Engineer: Which surface of the target does this antibody Fv cover?

Analyst: It covers a helical stretch and neighbouring loops of a peptidoglycan binding-like domain-containing protein from Streptomyces, a patch that mixes nonpolar and charged side chains. The structures and every rise or fall in binding are computed predictions, unchecked by experiment.

Engineer: The target sequence is: MTELQERLLRIPDVYRDGSTSGSYDPTLTAAVARFQLWYGIRGDETGVYGNDTRLALESRTAPGAG

The starting heavy and light chains are: VH: EVQLVQSGAEVKKPGDSLKISCKGSGYTFTSAFIGWVRQKPGKGLEWMGIIQPHDGLTRYSPSSLGQVSISVDKSISTAYLQWSSLKASDTAMYYCARYGVKLKGGGGLGALRYWGQGTLVTVSS VL: QSVLTQPPSVSAAPGQKVTISCSGSNSNIGLDYVSWYQQLPETAPKLLIYEDSKRASGIPDRFSGSKSGTSATLGITGLQTGDEADYYCGTFDSSIKAGVFGTGTKVTVL

This is the structural model for those sequences.
Amino acid sequence: MTELQERLLRIPDVYRDGSTSGSYDPTLTAAVARFQLWYGIRGDETGVYGNDTRLALESRTAPGAG
Amino acid sequence: EVQLVQSGAEVKKPGDSLKISCKGSGYTFTSAFIGWVRQKPGKGLEWMGIIQPHDGLTRYSPSSLGQVSISVDKSISTAYLQWSSLKASDTAMYYCARYGVKLKGGGGLGALRYWGQGTLVTVSS
Amino acid sequence: QSVLTQPPSVSAAPGQKVTISCSGSNSNIGLDYVSWYQQLPETAPKLLIYEDSKRASGIPDRFSGSKSGTSATLGITGLQTGDEADYYCGTFDSSIKAGVFGTGTKVTVL
């Protein structure tokens, strides 16, 4: 949970007012949906951190990704 | 059933302000993005901008940025498109539309699934 | 403004097939899913196809979508007079983080 939140905070303009609380609250749901929309992740349920969303997020926040 | 009901047609003059509305029903208003689409007379569809109602976060096309304002009032499940000073070139049909929400068995995030009926704005001297 | 290119018009007799191309770039069609919309005369647009090839609810299987590289195609078989409409492709463009539509194609049934 907090790893998701920490990684999302590193993506520009996705997790505004975000936290590392460990809670999957409506703000996090909205941020995940926003990440999915802007970065073309269409295979997971909207606002749900599924495998496609996780792989995309990990790829963009891996060491050396930028 | 998801519905988007837009405010009525407007006849305005250059320089007038205007705020048109789009009321959503039949779904949780904060669960889906709302987009605005313009269609000038005899022309095609033009994407104007998008809003996420949860926090009001917007993005505009390059041609719309600085020209219009998109907002929401979550308490009445309504999105708005607003001009501070209309131009004759703003004459067009304006649609609001809701993006899909991908749930089990479909959805289509990134596609405009439900459309309002349109609001015709006529700006003439 | 960034747009996706479509032929201005296509036509065929009832029962025939038409295809509508939608040409984009690596920043839009090449990276994201394409959707297709039908706009009947004097009406709001309606979603036909999403995620390149999936039909929206209630859309008959004579409508199909496909994508190759930076181009997408809408196919309509068994053409009917009720199919006379304008058709638009749409997607997101990652370079500007905004939606874009195609230029539109009028389908005429002869």
């Amino acid at each position: 949970m907090t790893e998701l939140q920490e990684r999302l905070l590193r993506i520009p303009d996705v997790y505004r007012d975000g936290s590392t609380s460990g809670s999957y609250d409506p703000t996090l749901t909205a941020a995940v949906a926003r990440f999915q929309l802007w970065y073309g992740i269409r295979g997971d349920e909207t606002g749900v951190y599924g495998n496609d969303t996780r792989l995309a997020l990990e790829s963009r926040t891996a060491p050396g990704a930028g | 059933e998801v519905q988007l009901v837009q405010s009525g047609a407007e006849v305005k003059k250059p320089g007038d302000s205007l705020k048109i509305s789009c009321k959503g029903s039949g779904y949780t208003f904060t669960s889906a993005f709302i987009g605005w689409v313009r269609q000038k007379p005899g022309k095609g569809l033009e994407w104007m901008g998008i809003i996420q109602p949860h926090d009001g976060l917007t993005r505009y096309s390059p041609s719309s940025l600085g020209q219009v304002s998109i907002s929401v009032d979550k308490s009445i499940s309504t999105a708005y498109l607003q001009w501070s000073s209309l131009k004759a070139s703003d004459t067009a049909m304006y649609y609001c539309a809701r993006y899909g929400v991908k749930l089990k068995g479909g959805g289509g995030l990134g596609a405009l699934r439900y459309w309002g009926q349109g609001t015709l704005v006529t700006v003439s001297s | 403004q960034s747009v996706l290119t479509q032929p201005p018009s296509v036509s065929a007799a009832p029962g025939q097939k038409v295809t509508i191309s939608c040409s984009g770039s690596n920043s839009n069609i090449g990276l994201d899913y394409v959707s297709w919309y039908q706009q009947l005369p004097e009406t709001a647009p309606k979603l036909l196809i999403y995620e390149d090839s999936k039909r929206a609810s209630g859309i008959p299987d004579r409508f199909s979508g496909s994508k190759s590289g930076t181009s997408a195609t809408l196919g309509i078989t068994g053409l009917q007079t009720g199919d006379e409409a304008d058709y638009y492709c749409g997607t997101f463009d990652s370079s500007i983080k905004a939606g874009v539509f195609g230029t539109g194609t009028k389908v005429t049934v002869l």

Numbering runs sequentially along each chain, with no antibody scheme. What does the first trial, heavy-chain H54Y in CDR-H2, do?

Analyst: Predicted affinity is essentially unchanged. Histidine and tyrosine both lie against the target's Pro26, Thr27 and Ala30. Tyrosine adds hydrogen bonds to the side chain and backbone of Thr27, but these may only replace bonds to water. The starting design remains the current lead.

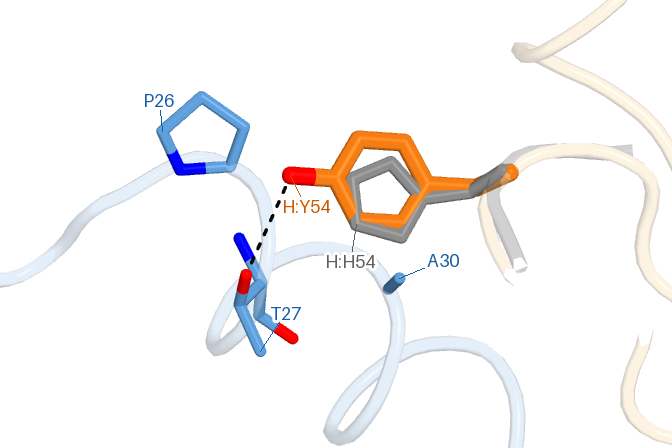
Heavy-chain H54Y, with the old side chain in gray, the new one in orange, and target Pro26, Thr27 and Ala30 in blue. The close-ups each come from a single predicted structure, whose polar contacts are dashed; the text goes by what most predictions agree on, which may be fewer bonds.

Engineer: What about heavy-chain F33M, Q52S, H54K and L109D together?

Analyst: Predicted affinity decreases sharply, and the variant has no reliable pose. In the current lead, heavy-chain Phe33, Gln52 and His54 line the target's helix, while Leu109 in CDR-H3 touches target Gln36, Leu37 and Thr46. Putting a charge beside that target leucine could be costly, but none of the four mutations can be singled out.

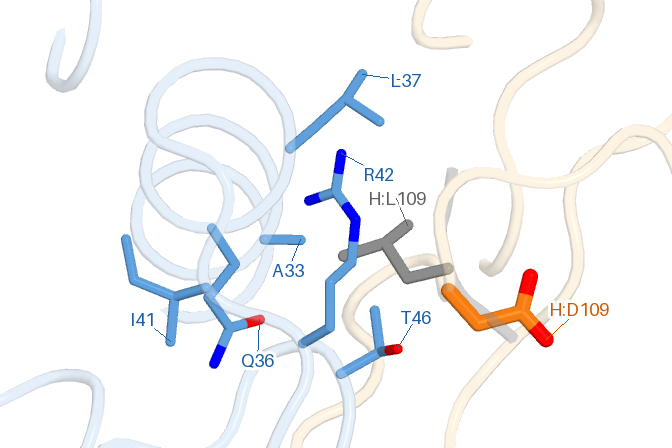
Heavy-chain L109D, overlaid on the earlier pose, near target Gln36, Leu37, Arg42 and Thr46.

Engineer: And heavy-chain H54Y, L57M, L109I and A111Y?

Analyst: Predicted affinity increases, so all four enter the current lead. Heavy-chain Tyr54 again bonds to target Thr27. Met57 in CDR-H2 keeps leucine's contacts with target Arg16 and Arg34, and its longer, flexible side chain also reaches Asp13. In CDR-H3, Ile109 keeps leucine's packing but loses a backbone hydrogen bond to target Arg42, and position 111 has no lasting contact before or after. H54Y alone is neutral, which suggests the others contribute, though their shares are unknown.

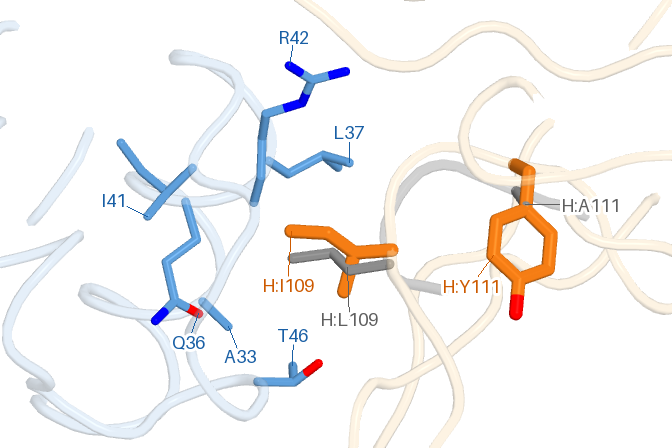
Heavy-chain L109I and A111Y, with target Gln36, Leu37, Arg42 and Thr46.

Engineer: How does heavy-chain F33Q, in CDR-H1, fare?

Analyst: It brings a large decrease in predicted affinity. Phenylalanine rests on target Ala33, Arg34 and Leu37, whereas the glutamine variant cannot be placed with confidence. A polar amide is probably a poor cover for this largely nonpolar part of the helix.

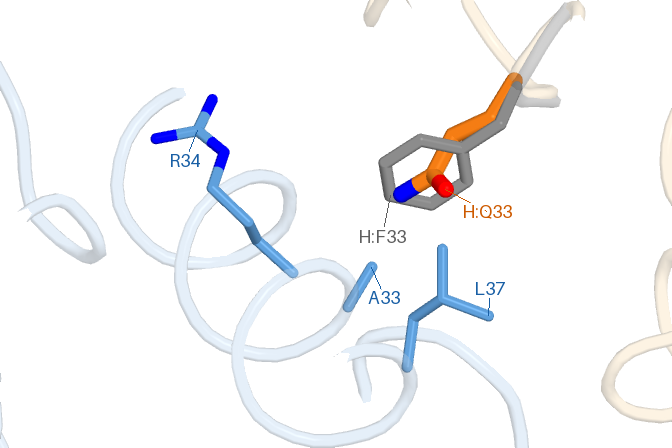
Heavy-chain F33Q, superimposed on the earlier pose, beside target Ala33, Arg34 and Leu37.

Engineer: And heavy-chain F33L at the same position?

Analyst: Predicted affinity again decreases steeply, with no dependable pose. Leucine is nonpolar, so hydrophobicity alone seems insufficient. Both substitutions suggest that the patch favors the breadth and flatness of a ring, and heavy-chain Phe33 stays.

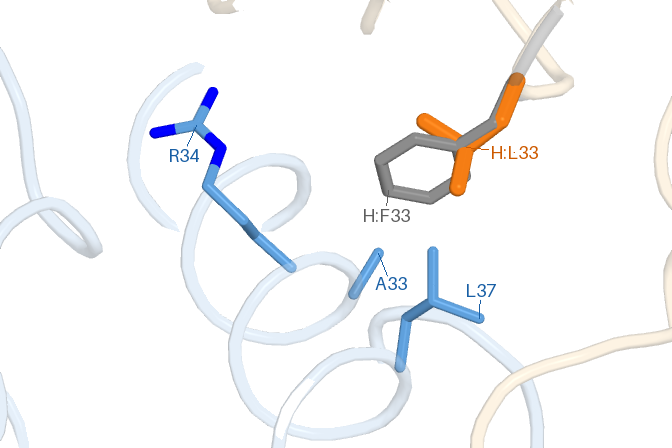
Heavy-chain F33L, laid over the earlier pose, with target Ala33, Arg34 and Leu37.

Engineer: What happens with heavy-chain Y54V?

Analyst: Predicted affinity decreases. Tyrosine spans target Pro26, Thr27 and Ala30, while valine only grazes Ala30 and loses the hydrogen bonds. Since histidine does about as well as tyrosine without those bonds, the missing ring packing is the likelier cause.

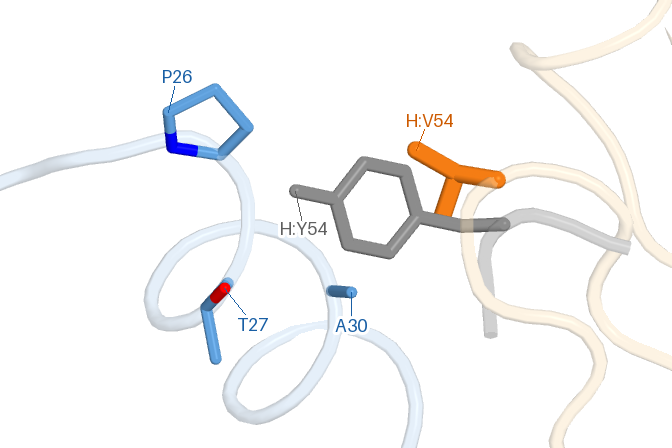
Heavy-chain Y54V beside target Pro26, Thr27 and Ala30.

Engineer: What does heavy-chain I50T do in CDR-H2?

Analyst: Predicted affinity holds about level, and the mutation is not kept. Isoleucine only brushes target Leu37. Threonine makes no stable contact, and heavy-chain Tyr99 now settles against Leu37, perhaps making up for the little that is lost.

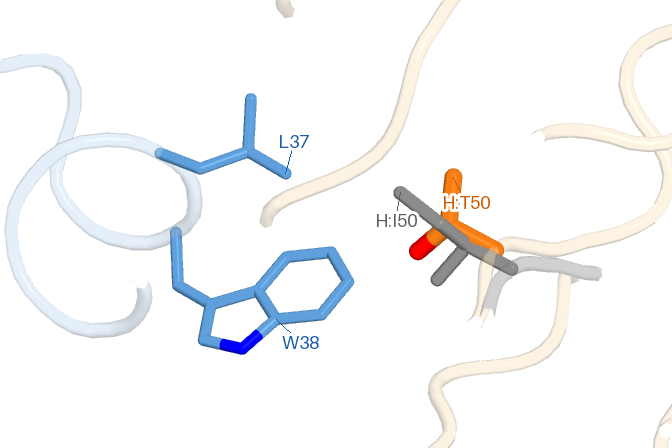
Heavy-chain I50T with target Leu37 and Trp38.

Engineer: How about heavy-chain Y54R, D55E and G56H with light-chain Y33N?

Analyst: That set greatly decreases predicted affinity and leaves the pose uncertain. It removes the heavy-chain Tyr54 ring, lengthens the acid that pairs with target Arg34, and adds bulk where glycine skims target Arg16. It also removes the light-chain tyrosine that lies against target Arg42. Any of these could matter, and this trial cannot separate them.

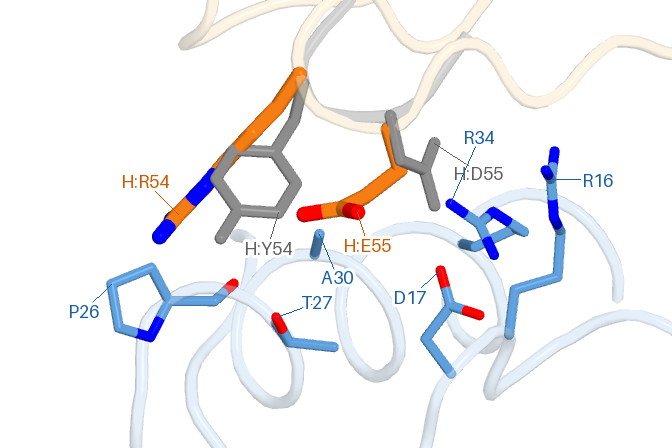
Heavy-chain Y54R and D55E, overlaid on the earlier pose, near target Arg16, Pro26, Thr27, Ala30 and Arg34.

Engineer: What about heavy-chain D55Y alone?

Analyst: Predicted affinity decreases by a wide margin. Aspartate forms a salt bridge with target Arg34, which a bulky, neutral tyrosine cannot reproduce. Losing that charge pair is a plausible cause, though there is no trustworthy pose to show where the tyrosine goes.

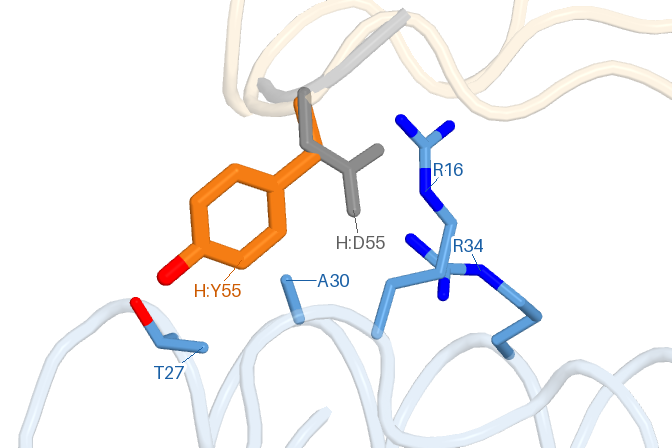
Heavy-chain D55Y, superimposed on the earlier pose, with target Arg16, Thr27, Ala30 and Arg34.

Engineer: And light-chain A98T, in CDR-L3?

Analyst: This one increases predicted affinity and joins the current lead. Neither alanine nor threonine touches the target consistently, so the contacts do not explain the gain. The branched, polar side chain might influence the loop's shape, but that is conjecture.

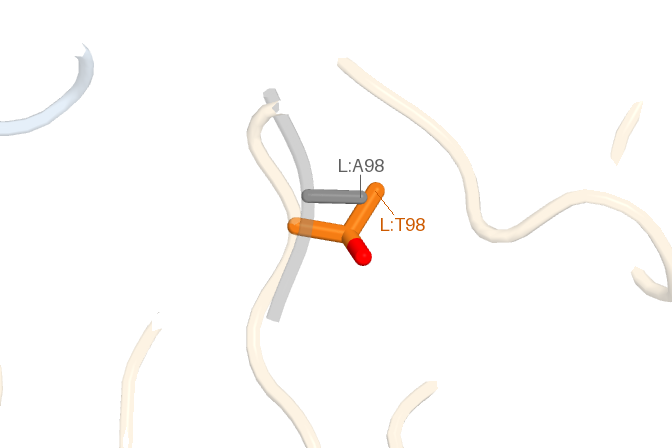
Light-chain A98T, with no target residue near enough to draw.

Engineer: What comes of heavy-chain Y54D?

Analyst: A large decrease in predicted affinity follows. Aspartate still touches target Ala30, but gives up Pro26 and Thr27, hydrogen bonds included. Like valine it lacks a ring, and it also sets a charge against a nonpolar methyl group, which may explain the heavier penalty.

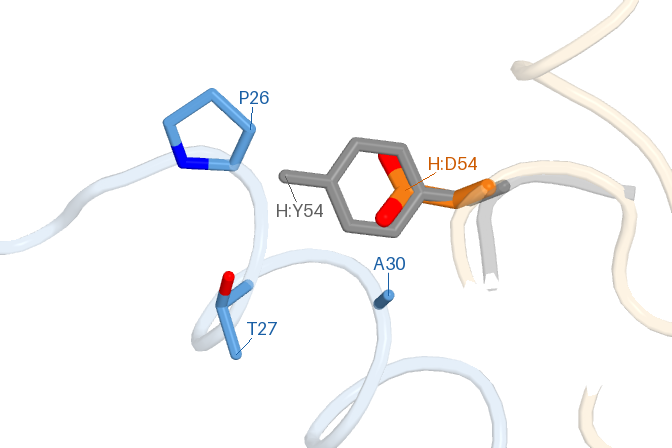
Heavy-chain Y54D with target Pro26, Thr27 and Ala30.

Engineer: How do heavy-chain Q52V and D55L fare with light-chain Y33F and K97V?

Analyst: Predicted affinity decreases strongly, and no convincing pose emerges. In the current lead, heavy-chain Gln52 and Asp55 both make polar bonds to target Arg34, which valine and leucine side chains cannot supply. Light-chain Tyr33 meets target Arg42, and light-chain Lys97 lies along target Trp38 and Tyr39. Stripping Arg34 of its partners is a reasonable suspect, but the light-chain mutations may contribute too.

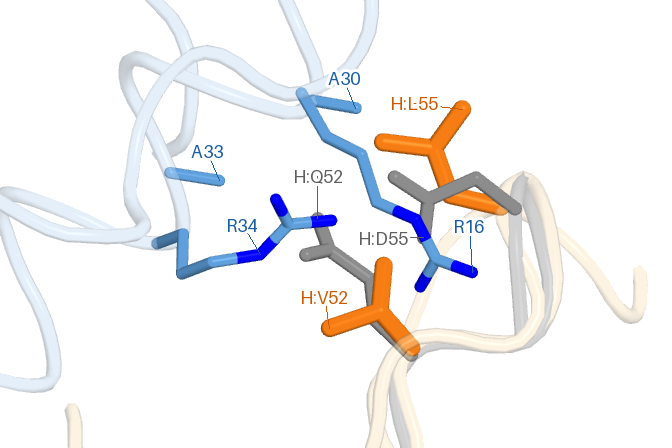
Heavy-chain Q52V and D55L, laid over the earlier pose, near target Arg16, Ala30, Ala33 and Arg34.

Engineer: What does heavy-chain L103D do in CDR-H3?

Analyst: There is no appreciable change in predicted affinity, so leucine stays. Either residue makes only glancing contact with target Glu45. Two acids might repel, but this position is probably too peripheral for that to count.

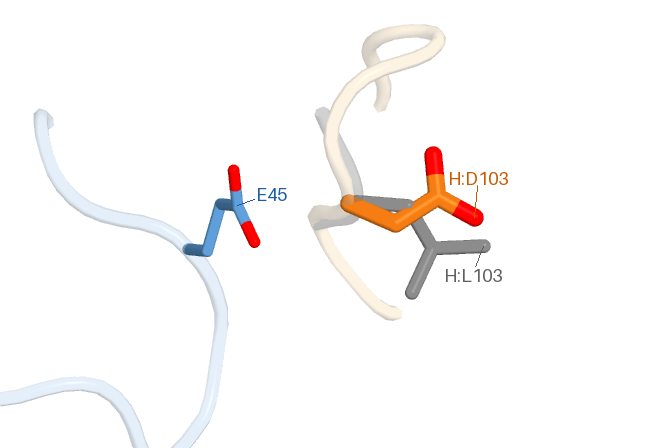
Heavy-chain L103D beside target Glu45.

Engineer: And heavy-chain Q52Y, in CDR-H2?

Analyst: Predicted affinity decreases sharply. Glutamine fits against target Ala30 and Arg34, hydrogen bonding to the alanine's backbone and to the arginine. Tyrosine touches Ala30 and Ala33 but makes neither bond. Its neighbours shift too: heavy-chain Tyr54 loses its hold on target Thr27 and meets Thr29, heavy-chain Asp55 touches Ala30, and heavy-chain Arg59 gains a salt bridge with target Asp13. The larger ring seems to displace the loop, and the new contacts do not compensate.

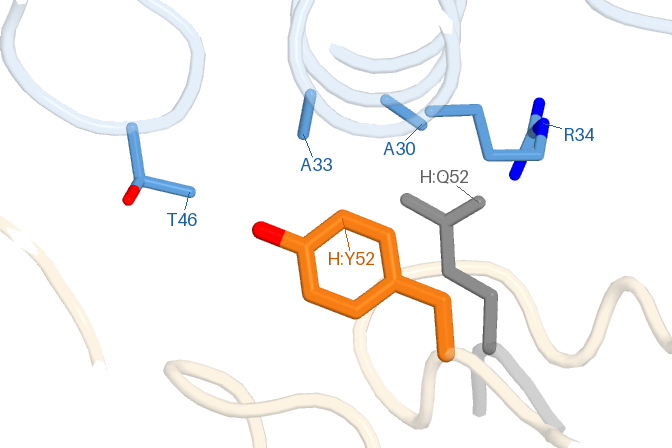
Heavy-chain Q52Y with target Ala30, Ala33, Arg34 and Thr46.

Engineer: What about heavy-chain Q52D?

Analyst: Here too the decrease in predicted affinity is large. Aspartate gains a salt bridge with target Arg34, but loses glutamine's packing and its bond to the Ala30 backbone. Heavy-chain Asp55 already pairs with that arginine, so a second acid may add little. Glutamine's reach and its ability to both donate and accept hydrogen bonds appear to matter more.

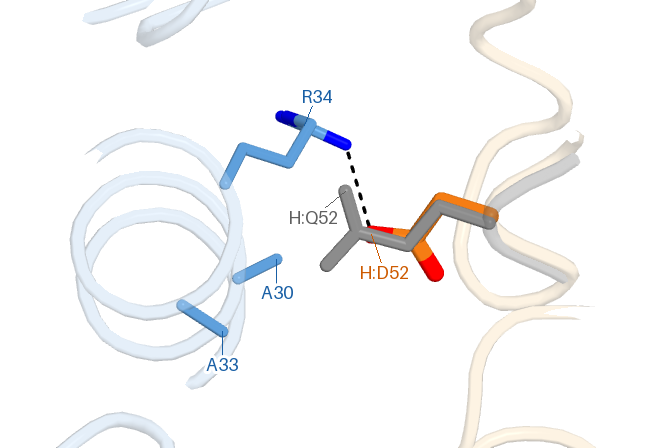
Heavy-chain Q52D beside target Ala30, Ala33 and Arg34.

Engineer: How does light-chain I29S, in CDR-L1, fare?

Analyst: Predicted affinity increases greatly, making this the current lead. Neither residue at that position has a persistent target contact, and the changes appear elsewhere. Heavy-chain Lys102 picks up packing against target Arg42, and light-chain Ser94 against target Tyr39. Meanwhile heavy-chain Ile109 leaves target Leu37, and light-chain Asp32 loses its salt bridge with Arg42. A smaller side chain may let the loops resettle, but this exchange of contacts does not clearly explain so large a gain.

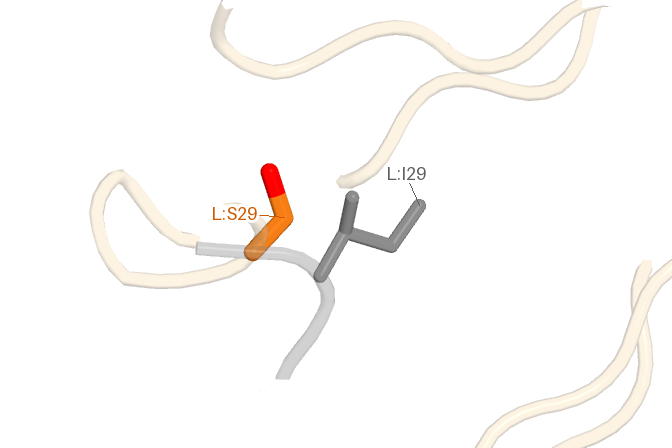
Light-chain I29S, with no target residue close enough to show.

Engineer: Which design comes out best overall?

Analyst: The one carrying heavy-chain H54Y, L57M, L109I and A111Y with light-chain I29S and A98T. It shows a large increase in predicted affinity over the start, and its interface is modelled with confidence.

Its sequences are: VH: EVQLVQSGAEVKKPGDSLKISCKGSGYTFTSAFIGWVRQKPGKGLEWMGIIQPYDGMTRYSPSSLGQVSISVDKSISTAYLQWSSLKASDTAMYYCARYGVKLKGGGGIGYLRYWGQGTLVTVSS VL: QSVLTQPPSVSAAPGQKVTISCSGSNSNSGLDYVSWYQQLPETAPKLLIYEDSKRASGIPDRFSGSKSGTSATLGITGLQTGDEADYYCGTFDSSIKTGVFGTGTKVTVL

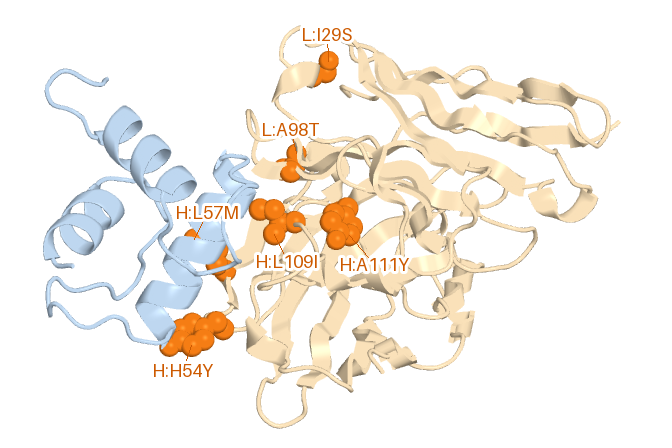
The whole final complex, with the target in pale blue, the binder in pale orange, and side chains that differ from the start as orange spheres.

Engineer: So what does this target want from a binder?

Analyst: The predictions favor a close fit to its helix from four heavy-chain positions. They prefer phenylalanine at 33 over target Ala33, Arg34 and Leu37, and a ring at 54, tyrosine or histidine, over Pro26, Thr27 and Ala30. They also favor glutamine at 52 bridging the Ala30 backbone and Arg34, and aspartate at 55 pairing with that same arginine.

Around this core, the best model has heavy-chain Met57 reaching target Asp13 and Arg16, the backbone of heavy-chain Lys102 bonding to target Thr46, and CDR-L3 covering target Leu37, Trp38 and Tyr39. Light-chain Ser29 and Thr98 are favored as well, apparently through indirect effects, while heavy-chain positions 50 and 103 each tolerate the one polar replacement tried.

The predictions argue against removing the rings at heavy-chain 33 and 54, replacing Gln52 with a bulky ring or a short acid, or giving up the charge of Asp55. An extra hydrogen bond or salt bridge is not in itself enough to increase predicted affinity.